The surface covered by this antibody Fv combined a hydrophobic patch of β-strand side chains, the loops bordering it, and a leucine- and glycine-rich C-terminal tail. It belonged to PasI (RatB) from Sporomusaceae, the antitoxin component of the RatAB module and a member of the ubiquitin-RnfH superfamily. All structures and binding outcomes described here were computed, not measured.

Target sequence: MKQITIEIQCRLPADKKTLSLQASPGATVAEVLAEAGLTGISEAIVVYNGQAVCPDDKLTADGVIIILPLLCGG

Starting design: VH: QVKLQQSGAEFVKAGASVKLSCKTSGYDFLYYNTHWVKQSPGQGLEWIGEIFPKYGNTNYNQKFKGKATLTVDKSSSTAYMHLNSLTSEDSAVYYCTSSDVIMTSWGQGTTVTVSS VL: DIELTQSPLSLPVSLGDQASISCTSSQSVRLNKVNTLLHWYLQKPGQSPKLLIYTASNRASGVPDRFSGSGSGTDFTLKISRVEAADLGIYFCSQNLKISWTFGGGTKLEIK

This is the structural model for those sequences.
Amino acid sequence: MKQITIEIQCRLPADKKTLSLQASPGATVAEVLAEAGLTGISEAIVVYNGQAVCPDDKLTADGVIIILPLLCGG
Amino acid sequence: QVKLQQSGAEFVKAGASVKLSCKTSGYDFLYYNTHWVKQSPGQGLEWIGEIFPKYGNTNYNQKFKGKATLTVDKSSSTAYMHLNSLTSEDSAVYYCTSSDVIMTSWGQGTTVTVSS
Amino acid sequence: DIELTQSPLSLPVSLGDQASISCTSSQSVRLNKVNTLLHWYLQKPGQSPKLLIYTASNRASGVPDRFSGSGSGTDFTLKISRVEAADLGIYFCSQNLKISWTFGGGTKLEIK
């Protein structure tokens, strides 16, 4: 099964980093972030190729996940 | 400094096509969505669609599928919108705008005037 | 698509008045427990729209604190505590919870 390439840009001030990994098509956002060691970001906004996504949303193509700072303090 | 510089006004006849440009600078063009938004005279704002330049993937408002085509030139950090089969209903100001998740930077707008 | 309905369409004020603008969505625009993807823009005459409030209640950089946003779920309000001449123009709410961005029809803030 063909892997997809996911670039991850964490833009959180305390944990800025960029990395790339391979995932199976249909992996969830949560699974990919966990593989990248990026857990505990439940209140951040996660964007996949420009669209806000939830942890259970699936990744089906090469792309970029961007993790943005918490925008409001709940 | 973030800048989105749009191409000049277009005066075209009905049935023609037009290609609008949006030259960007001051940010990482490949990793921010570029959107296009229509504003008819005295009207509200309508989202046309978006393109993610790194991979070229697009999403369109259903109303504009078949009317608008979004492309980019990665090397010049420029986004384009092609509008086909123009009618007087396409006369509007068209904005490009960039987003990480929120539209924060807007171009100055390009006026398209379609004559019969 | 999520429809956004603004009220009123025109809001005449005197300088120094309080102003209140409503935006109602056809369905929830809540992304998660803390983030709601409802935004406010101001378009001054002859200018492009500018971001005013993002995620319901957060002021964009440089926006004075006399602007405040509130609401959750489907009902949202933008308040201006003391209207200044620079605040005149058309206010739009917008959402991007789904793929398609949508905008409210606009509220024109103008002098009585």
């Amino acid at each position: 099964m063909k892997q997809i390439t996911i670039e991850i840009q964490c833009r959180l001030p305390a944990d800025k980093k960029t990395l790339s990994l391979q995932a199976s098509p249909g992996a969830t956002v949560a699974e990919v972030l966990a593989e990248a060691g990026l857990t505990g970001i439940s209140e951040a906004i996660v964007v996949y190729n420009g669209q806000a996504v939830c942890p259970d949303d699936k990744l089906t193509a090469d792309g970029v996940i961007i993790i943005l700072p918490l925008l409001c303090g709940g | 400094q973030v800048k989105l510089q749009q191409s000049g006004a277009e005066f075209v006849k009905a049935g023609a096509s037009v290609k609008l440009s949006c030259k960007t600078s001051g940010y990482d063009f490949l990793y921010y969505n570029t959107h296009w938004v229509k504003q008819s005279p005295g009207q509200g704002l309508e989202w046309i669609g978006e393109i993610f330049p790194k991979y070229g993937n697009t999403n369109y408002n259903q109303k504009f599928k078949g009317k608008a085509t979004l492309t980019v030139d990665k090397s010049s950090s420029t986004a384009y919108m092609h509008l086909n089969s123009l009618t007087s209903e396409d006369s509007a100001v068209y904005y490009c705008t960039s987003s990480d998740v929120i539209m924060t930077s807007w171009g100055q707008g390009t006026t398209v005037t379609v004559s019969s | 698509d999520i429809e956004l309905t603004q009220s009123p369409l025109s809001l005449p004020v005197s300088l120094g008045d309080q102003a209140s603008i409503s935006c109602t969505s056809s369905q929830s625009v809540r992304l998660n427990k803390v983030n709601t993807l409802l935004h406010w823009y101001l378009q001054k005459p002859g200018q492009s729209p500018k971001l005013l409030i993002y995620t319901a209640s957060n002021r964009a950089s440089g926006v004075p604190d006399r602007f405040s946003g509130s609401g959750s779920g489907t009902d949202f309000t933008l308040k201006i505590s003391r209207v200044e001449a620079a605040d005149l123009g058309i206010y739009f709410c917008s959402q991007n919870l789904k793929i398609s961005w949508t905008f409210g029809g606009g509220t024109k803030l103008e002098i009585k």

Binder residues carry H: or L: for the heavy or light chain, and residues without a prefix are the target's. Numbering is sequential along each chain, with no antibody scheme applied.

In the starting model, H:Y31, H:F52 and H:Y55 gathered around V64, while H:V101 rested on I45, V47 and L68. The light chain held the E43 backbone through L:N35 and met the tail around L71. Each step changed the parent, meaning the best design up to that point.

## Step 1: Proline in CDR-H1

H:Y31P reduced predicted target engagement relative to the parent. The tyrosine had hydrogen-bonded to E7 and lain against E7 and V64, whereas the variant could not be placed reliably. Proline lacks that reach and constrains the backbone, and either could explain the loss. The parent was kept.

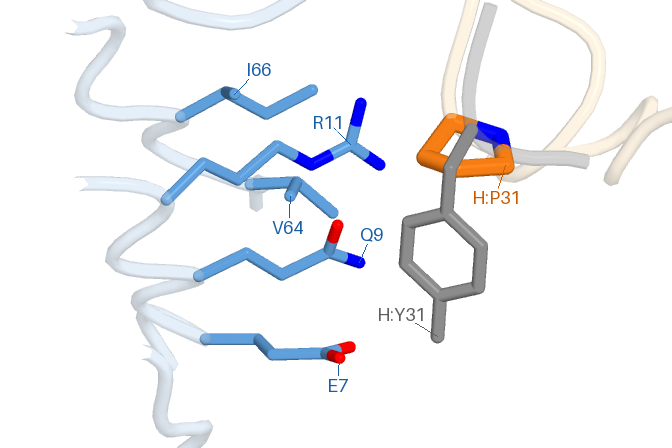
H:Y31P near E7, V64 and I66, with the old side chain gray, the new one orange and target residues blue. Here and below, any dashes link polar atoms that lie close in one sampled model; only those that persist from model to model count as bonds in the text.

## Step 2: An isomer in CDR-L3

With L:I99L, predicted affinity stayed about level with the parent's. Isoleucine had only grazed Q51; leucine settled against it, and H:E50 gained a hydrogen bond to the same residue. These added contacts brought no clear benefit, and the change was not adopted.

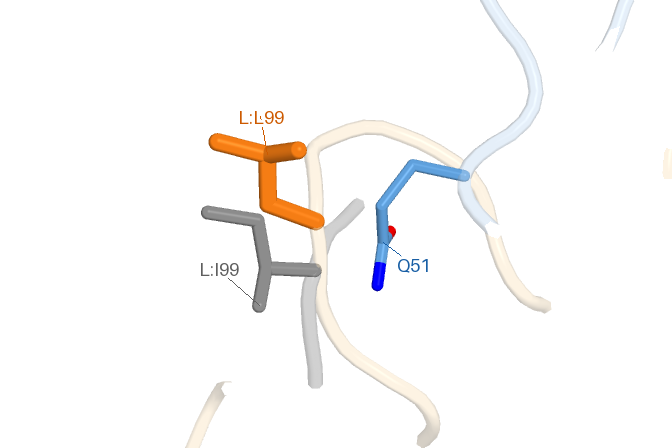
L:I99L beside Q51.

## Step 3: Across both chains

Following H:Y55Q + H:V101E + L:N32F + L:Y54I, the complex was predicted to be far less stable. H:Y55 had covered D62, G63 and V64, H:V101 had occupied the hydrophobic patch, L:N32 had skirted S42 and A44, and framework residue L:Y54 had met L71. No dependable binding mode remained. Burying glutamate among hydrocarbons is a plausible cost, but it was not tested alone. The set was discarded.

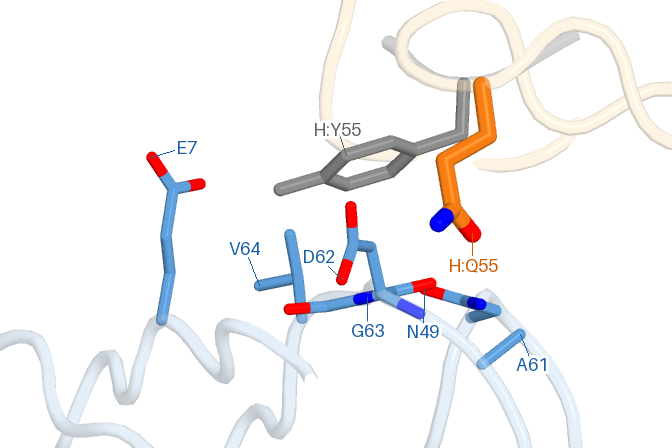
H:Y55Q near D62, G63 and V64, with the variant laid onto the parent's pose.

## Step 4: A pair of methionines

The modelled effect of H:V101M + L:N35M was weaker engagement. Valine had fitted against I45, V47 and L68, and asparagine had bonded to the E43 backbone while touching I45. The variant's placement was uncertain. Methionine may have been too long for the first site or missed the amide's hydrogen bond at the second. Neither change was kept.

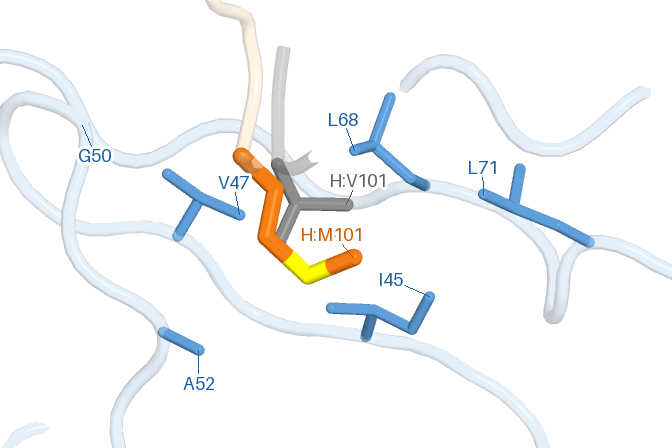
H:V101M facing I45, V47 and L68.

## Step 5: CDR-H2 and CDR-L1

For H:Y55K + L:L31I, predicted affinity improved over the parent. Lysine touched only G63, where tyrosine had spanned D62 to V64. In CDR-L1, the branched isoleucine kept leucine's contact with A52 and exchanged I45 for C54. Elsewhere, H:F52 reached G50 and H:N57 bonded to the N49 backbone. The gain could not be divided between the changes, and both entered the new parent.

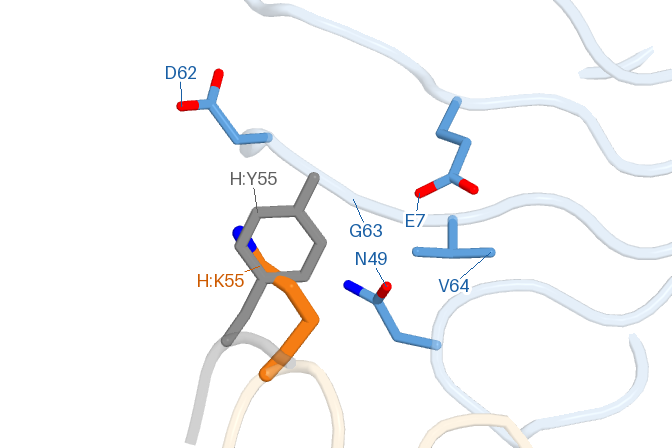
H:Y55K beside D62, G63 and V64.

## Step 6: CDR-H1 and the light chain

After H:Y31R + L:L37F + L:Y54F + L:L97I, the modelled complex was far less stable. In this parent H:Y31 had contacted E7, Q9, V64 and I66, and L:Y54 had met L71. L:L37 had brushed I45 and A52, while L:L97 had no lasting contact. Arginine may have suited the partly hydrophobic strand surface poorly, but the variant gave no trustworthy pose from which to judge. The parent stood.

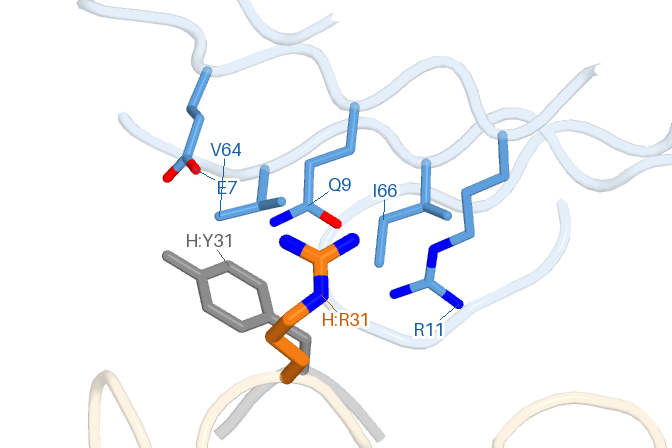
H:Y31R near E7, Q9, V64 and I66, with the variant superimposed on the parent's pose.

## Step 7: Lysine near the tail

L:A60K lowered computed engagement. The CDR-L2 alanine had just reached the terminal G74, and lysine found no steady partner. In the other chain, H:Y32 stopped resting against R11. These contacts did not readily explain the decline, and the change was set aside.

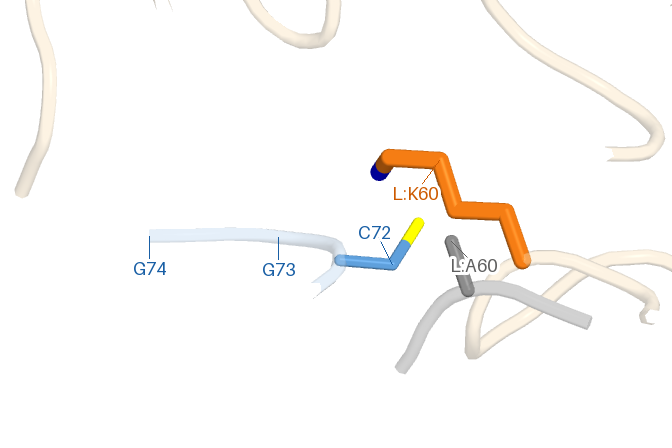
L:A60K near C72, G73 and G74.

## Step 8: Polar groups in CDR-H1

With H:Y31F + H:N33D, expected affinity fell far below the parent's. H:Y31 had hydrogen-bonded to E7 and H:N33 to the G50 backbone; the variant had no well-defined position on the target. Both changes preserved shape but removed a hydrogen-bond donor, and aspartate added charge. Either might have been responsible, and both were dropped.

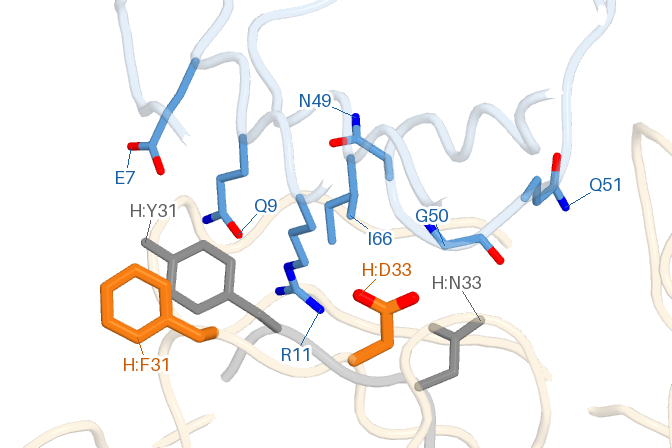
H:Y31F + H:N33D near E7, N49, G50 and I66.

## Step 9: CDR-H3 and the CDR-L2 region

Following H:D100N + H:M103D + L:Y54F + L:A60K, the predicted complex was more stable. H:N100 kept the contact with L68, perhaps more comfortably without a charge, while H:D103, like the methionine, had no steady contact. L:F54 moved from L71 to C72, and L:K60 brushed G73 where alanine had brushed G74.

H:D28 gained a salt bridge to R11 and H:V101 reached A52, while H:Y32 lost R11 and H:N57 lost its bond to N49. All four changes were carried forward. They included L:A60K, unfavorable alone in step 7, so a successful set need not mean that every member helped.

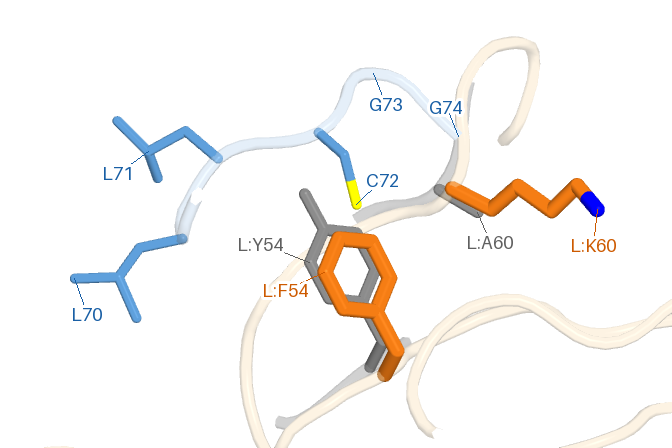
L:Y54F + L:A60K along the tail from L70 to G74.

## Step 10: A reversion in CDR-H2

H:K55Y improved modelled engagement and was kept. Lysine had by now settled against D62, whereas the restored tyrosine lay over G63 and V64. A flat ring probably covered this glycine and its hydrophobic neighbor better than a flexible, charged chain did. This single change also cast doubt on lysine's contribution in step 5, although the background had since shifted.

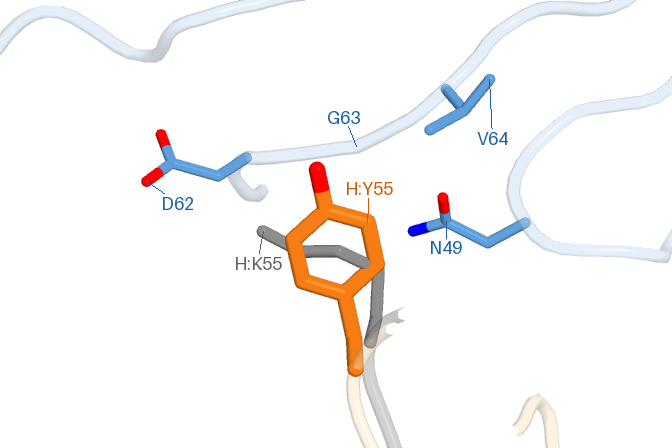
H:K55Y beside D62, G63 and V64.

## Step 11: CDR-L1 and the framework

For L:N35D + L:F54M, predicted affinity was diminished. Aspartate stayed against I45 but lost the E43 backbone bond, as expected if that bond needed a donor. Methionine kept L71 but gave up L70. L:N58 gained L71, while H:I102 lost L70 and L:S61 lost G73, suggesting a looser hold on the tail. The parent was retained.

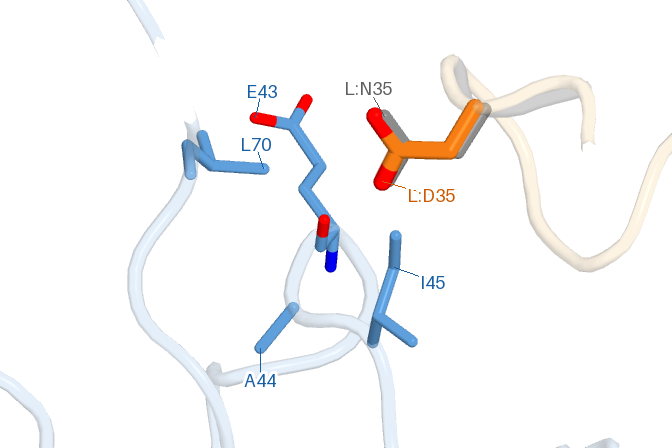
L:N35D near E43, I45 and L70.

## Step 12: CDR-H1 and CDR-H2

After H:Y31L + H:N57D, the computed complex was less stable. Leucine met V64 and I66, just as tyrosine had in this parent, and aspartate lost only a marginal contact with N49. H:K54 even gained a salt bridge to E7, and H:Y55 reached N49. The contacts did not account for the result, and the pair was rejected.

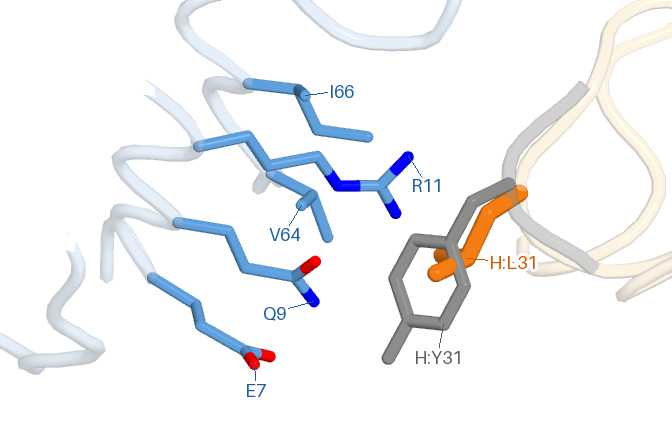
H:Y31L facing E7, V64 and I66.

## Step 13: An isomer in CDR-L1

L:L37I left predicted engagement comparable to the parent's. Leucine had lightly touched I45 and A52, and isoleucine grazed only I45. This marginal contact apparently tolerated different branching in a side chain of equal size. The parent kept its leucine.

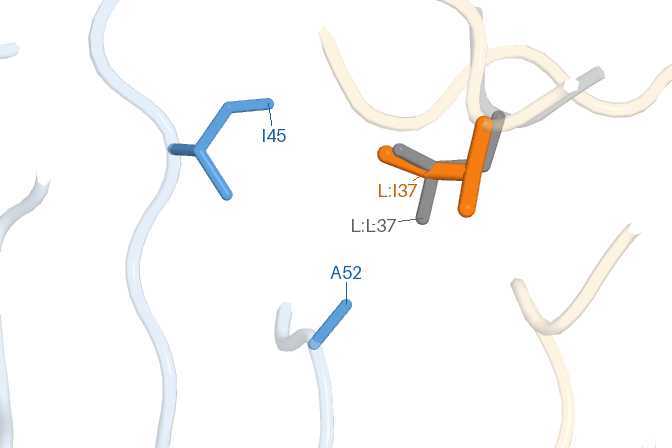
L:L37I beside I45 and A52.

## Step 14: Moving a charge in CDR-H1

With H:D28S + H:Y32E, predicted affinity rose above the parent's. Serine gave up the salt bridge to R11 and made no steady contact, and neither tyrosine nor glutamate at H:32 engaged the target consistently. Direct contacts therefore left the gain unexplained, though the salt bridge appeared dispensable. The variant became the parent.

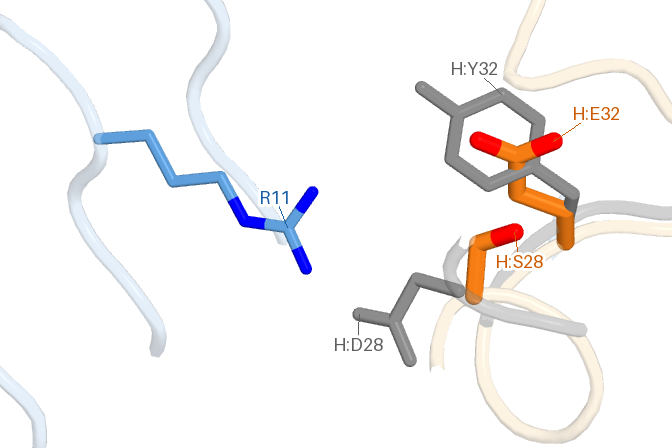
H:D28S + H:Y32E shown with R11.

## Step 15: Heavy-chain loops and the light framework

Following H:Y31D + H:N100S + H:D103L + L:F54L, the modelled complex was far less stable. H:Y31 had covered V64 and I66, H:N100 had met L68, and L:F54 had spanned L70 to C72. H:D103 had by now come to touch C72 and bond to the G73 backbone. No convincing arrangement emerged for the variant. Losing both rings and that polar anchor was a plausible cause, and the set was discarded.

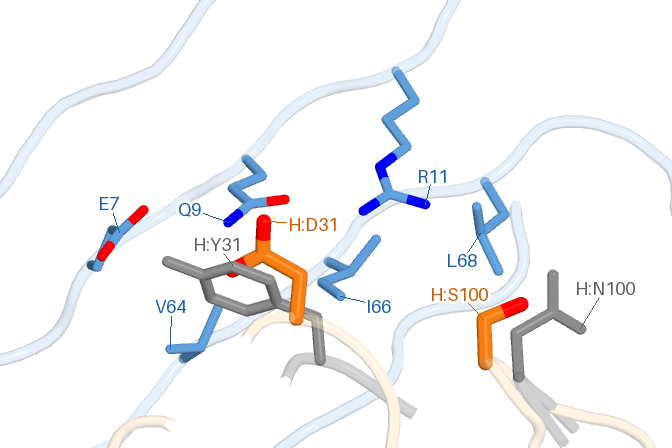
H:Y31D + H:N100S near E7, V64, I66 and L68.

## Step 16: CDR-H3 and CDR-L2

The computed effect of H:I102Y + L:S61E was reduced engagement. Tyrosine kept I45 and L68, traded L70 for L71 and bonded to the P69 backbone. L:S61 had made a backbone-to-backbone hydrogen bond with C72 and lain against G73, but glutamate merely grazed G74. H:D103 also lost C72, and both L:N35 and L:F54 lost L70. Either larger side chain may have displaced the tail, and neither was kept.

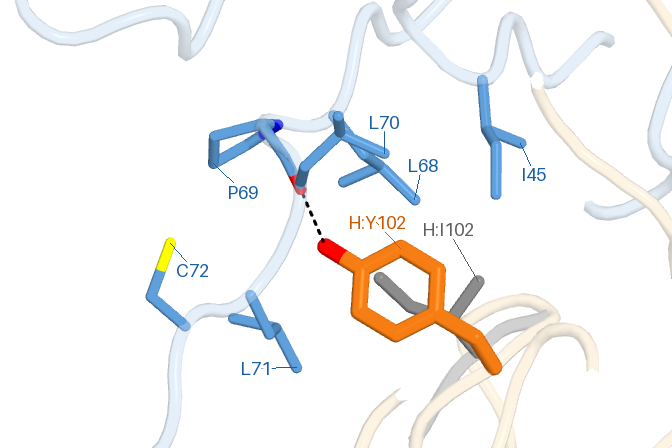
H:I102Y among I45, L68, P69, L70 and L71.

## Step 17: CDR-H2 and CDR-H3

For H:F52M + H:N100K, expected affinity dropped sharply. Methionine kept N49 and V64 but lost G50, and lysine made only glancing contact with L68. The H:N33 hydrogen bond shifted from the G50 backbone to that of N49, H:K54 left V64 for a salt bridge with E7, and H:V101 lost A52. The missing ring or the new charge beside L68 may have unseated the heavy chain. The parent stood.

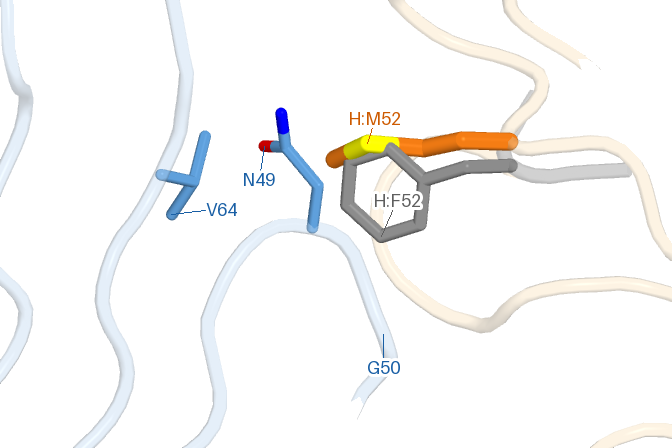
H:F52M beside N49, G50 and V64.

## Step 18: Proline in CDR-L1

After L:L37P, the complex was predicted to be far less stable. Locally, only a faint contact with I45 disappeared, while that with A52 remained. However, H:I102 lost L70, H:D103 lost C72, and L:N32 lost its bond to the A44 backbone. New contacts from H:K54 to E7 and L:V34 to L70 did not compensate. Since isoleucine had been tolerated, proline probably disturbed the loop and its neighbors. It was not adopted.

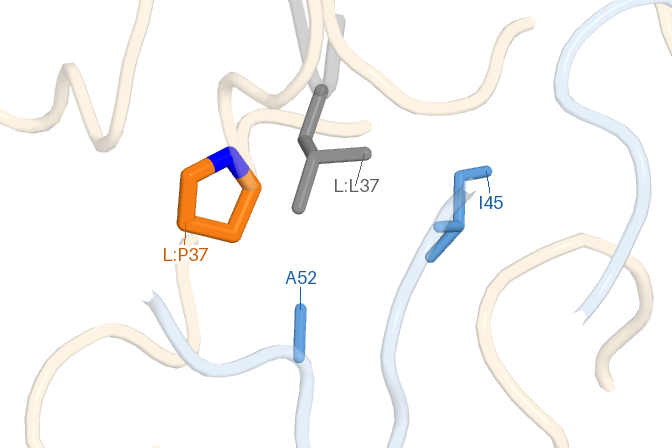
L:L37P beside I45 and A52.

## The resulting design

The best design came from step 14 and was predicted to bind far better than the start. It carried H:D28S + H:Y32E + H:D100N + H:M103D + L:L31I + L:Y54F + L:A60K.

Final design: VH: QVKLQQSGAEFVKAGASVKLSCKTSGYSFLYENTHWVKQSPGQGLEWIGEIFPKYGNTNYNQKFKGKATLTVDKSSSTAYMHLNSLTSEDSAVYYCTSSNVIDTSWGQGTTVTVSS VL: DIELTQSPLSLPVSLGDQASISCTSSQSVRINKVNTLLHWYLQKPGQSPKLLIFTASNRKSGVPDRFSGSGSGTDFTLKISRVEAADLGIYFCSQNLKISWTFGGGTKLEIK

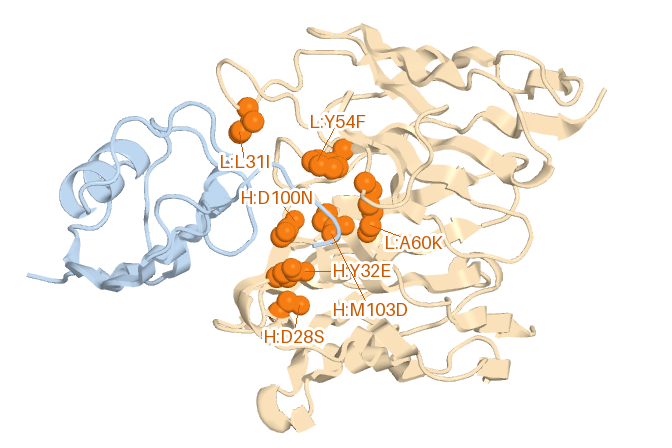
The whole final complex, with the target pale blue, the binder pale orange and side chains that differ from the start as orange spheres.

The predictions favored aromatic cover around V64, supplied by H:Y31, H:F52 and H:Y55. Every variant replacing H:Y31 fared worse, though only proline was tested alone, and tyrosine beat lysine directly at H:55. The neighboring hydrophobic surface was best served by compact, branched side chains: H:V101 on V47 and A52, H:I102 on I45, L68 and L70, and L:I31 on A52 to C54. The neutral H:N100 sat beside L68.

The favored design also held the target's exposed backbone, with H:N33 bonding to G50, L:N35 to E43 and L:N32 to A44, while H:E50 bonded to the Q51 side chain. Along the tail it placed the ring of L:F54 over L70 to C72, the small L:S61 against the C72 backbone, and H:D103 against that of G73.

The predictions argued against proline at H:31 or L:37. Less certainly, because these changes came in combinations, they disfavored charged or long side chains on the hydrophobic patch, aspartate in place of backbone-binding asparagines, loss of the contacting rings, and added bulk at H:102 and L:61.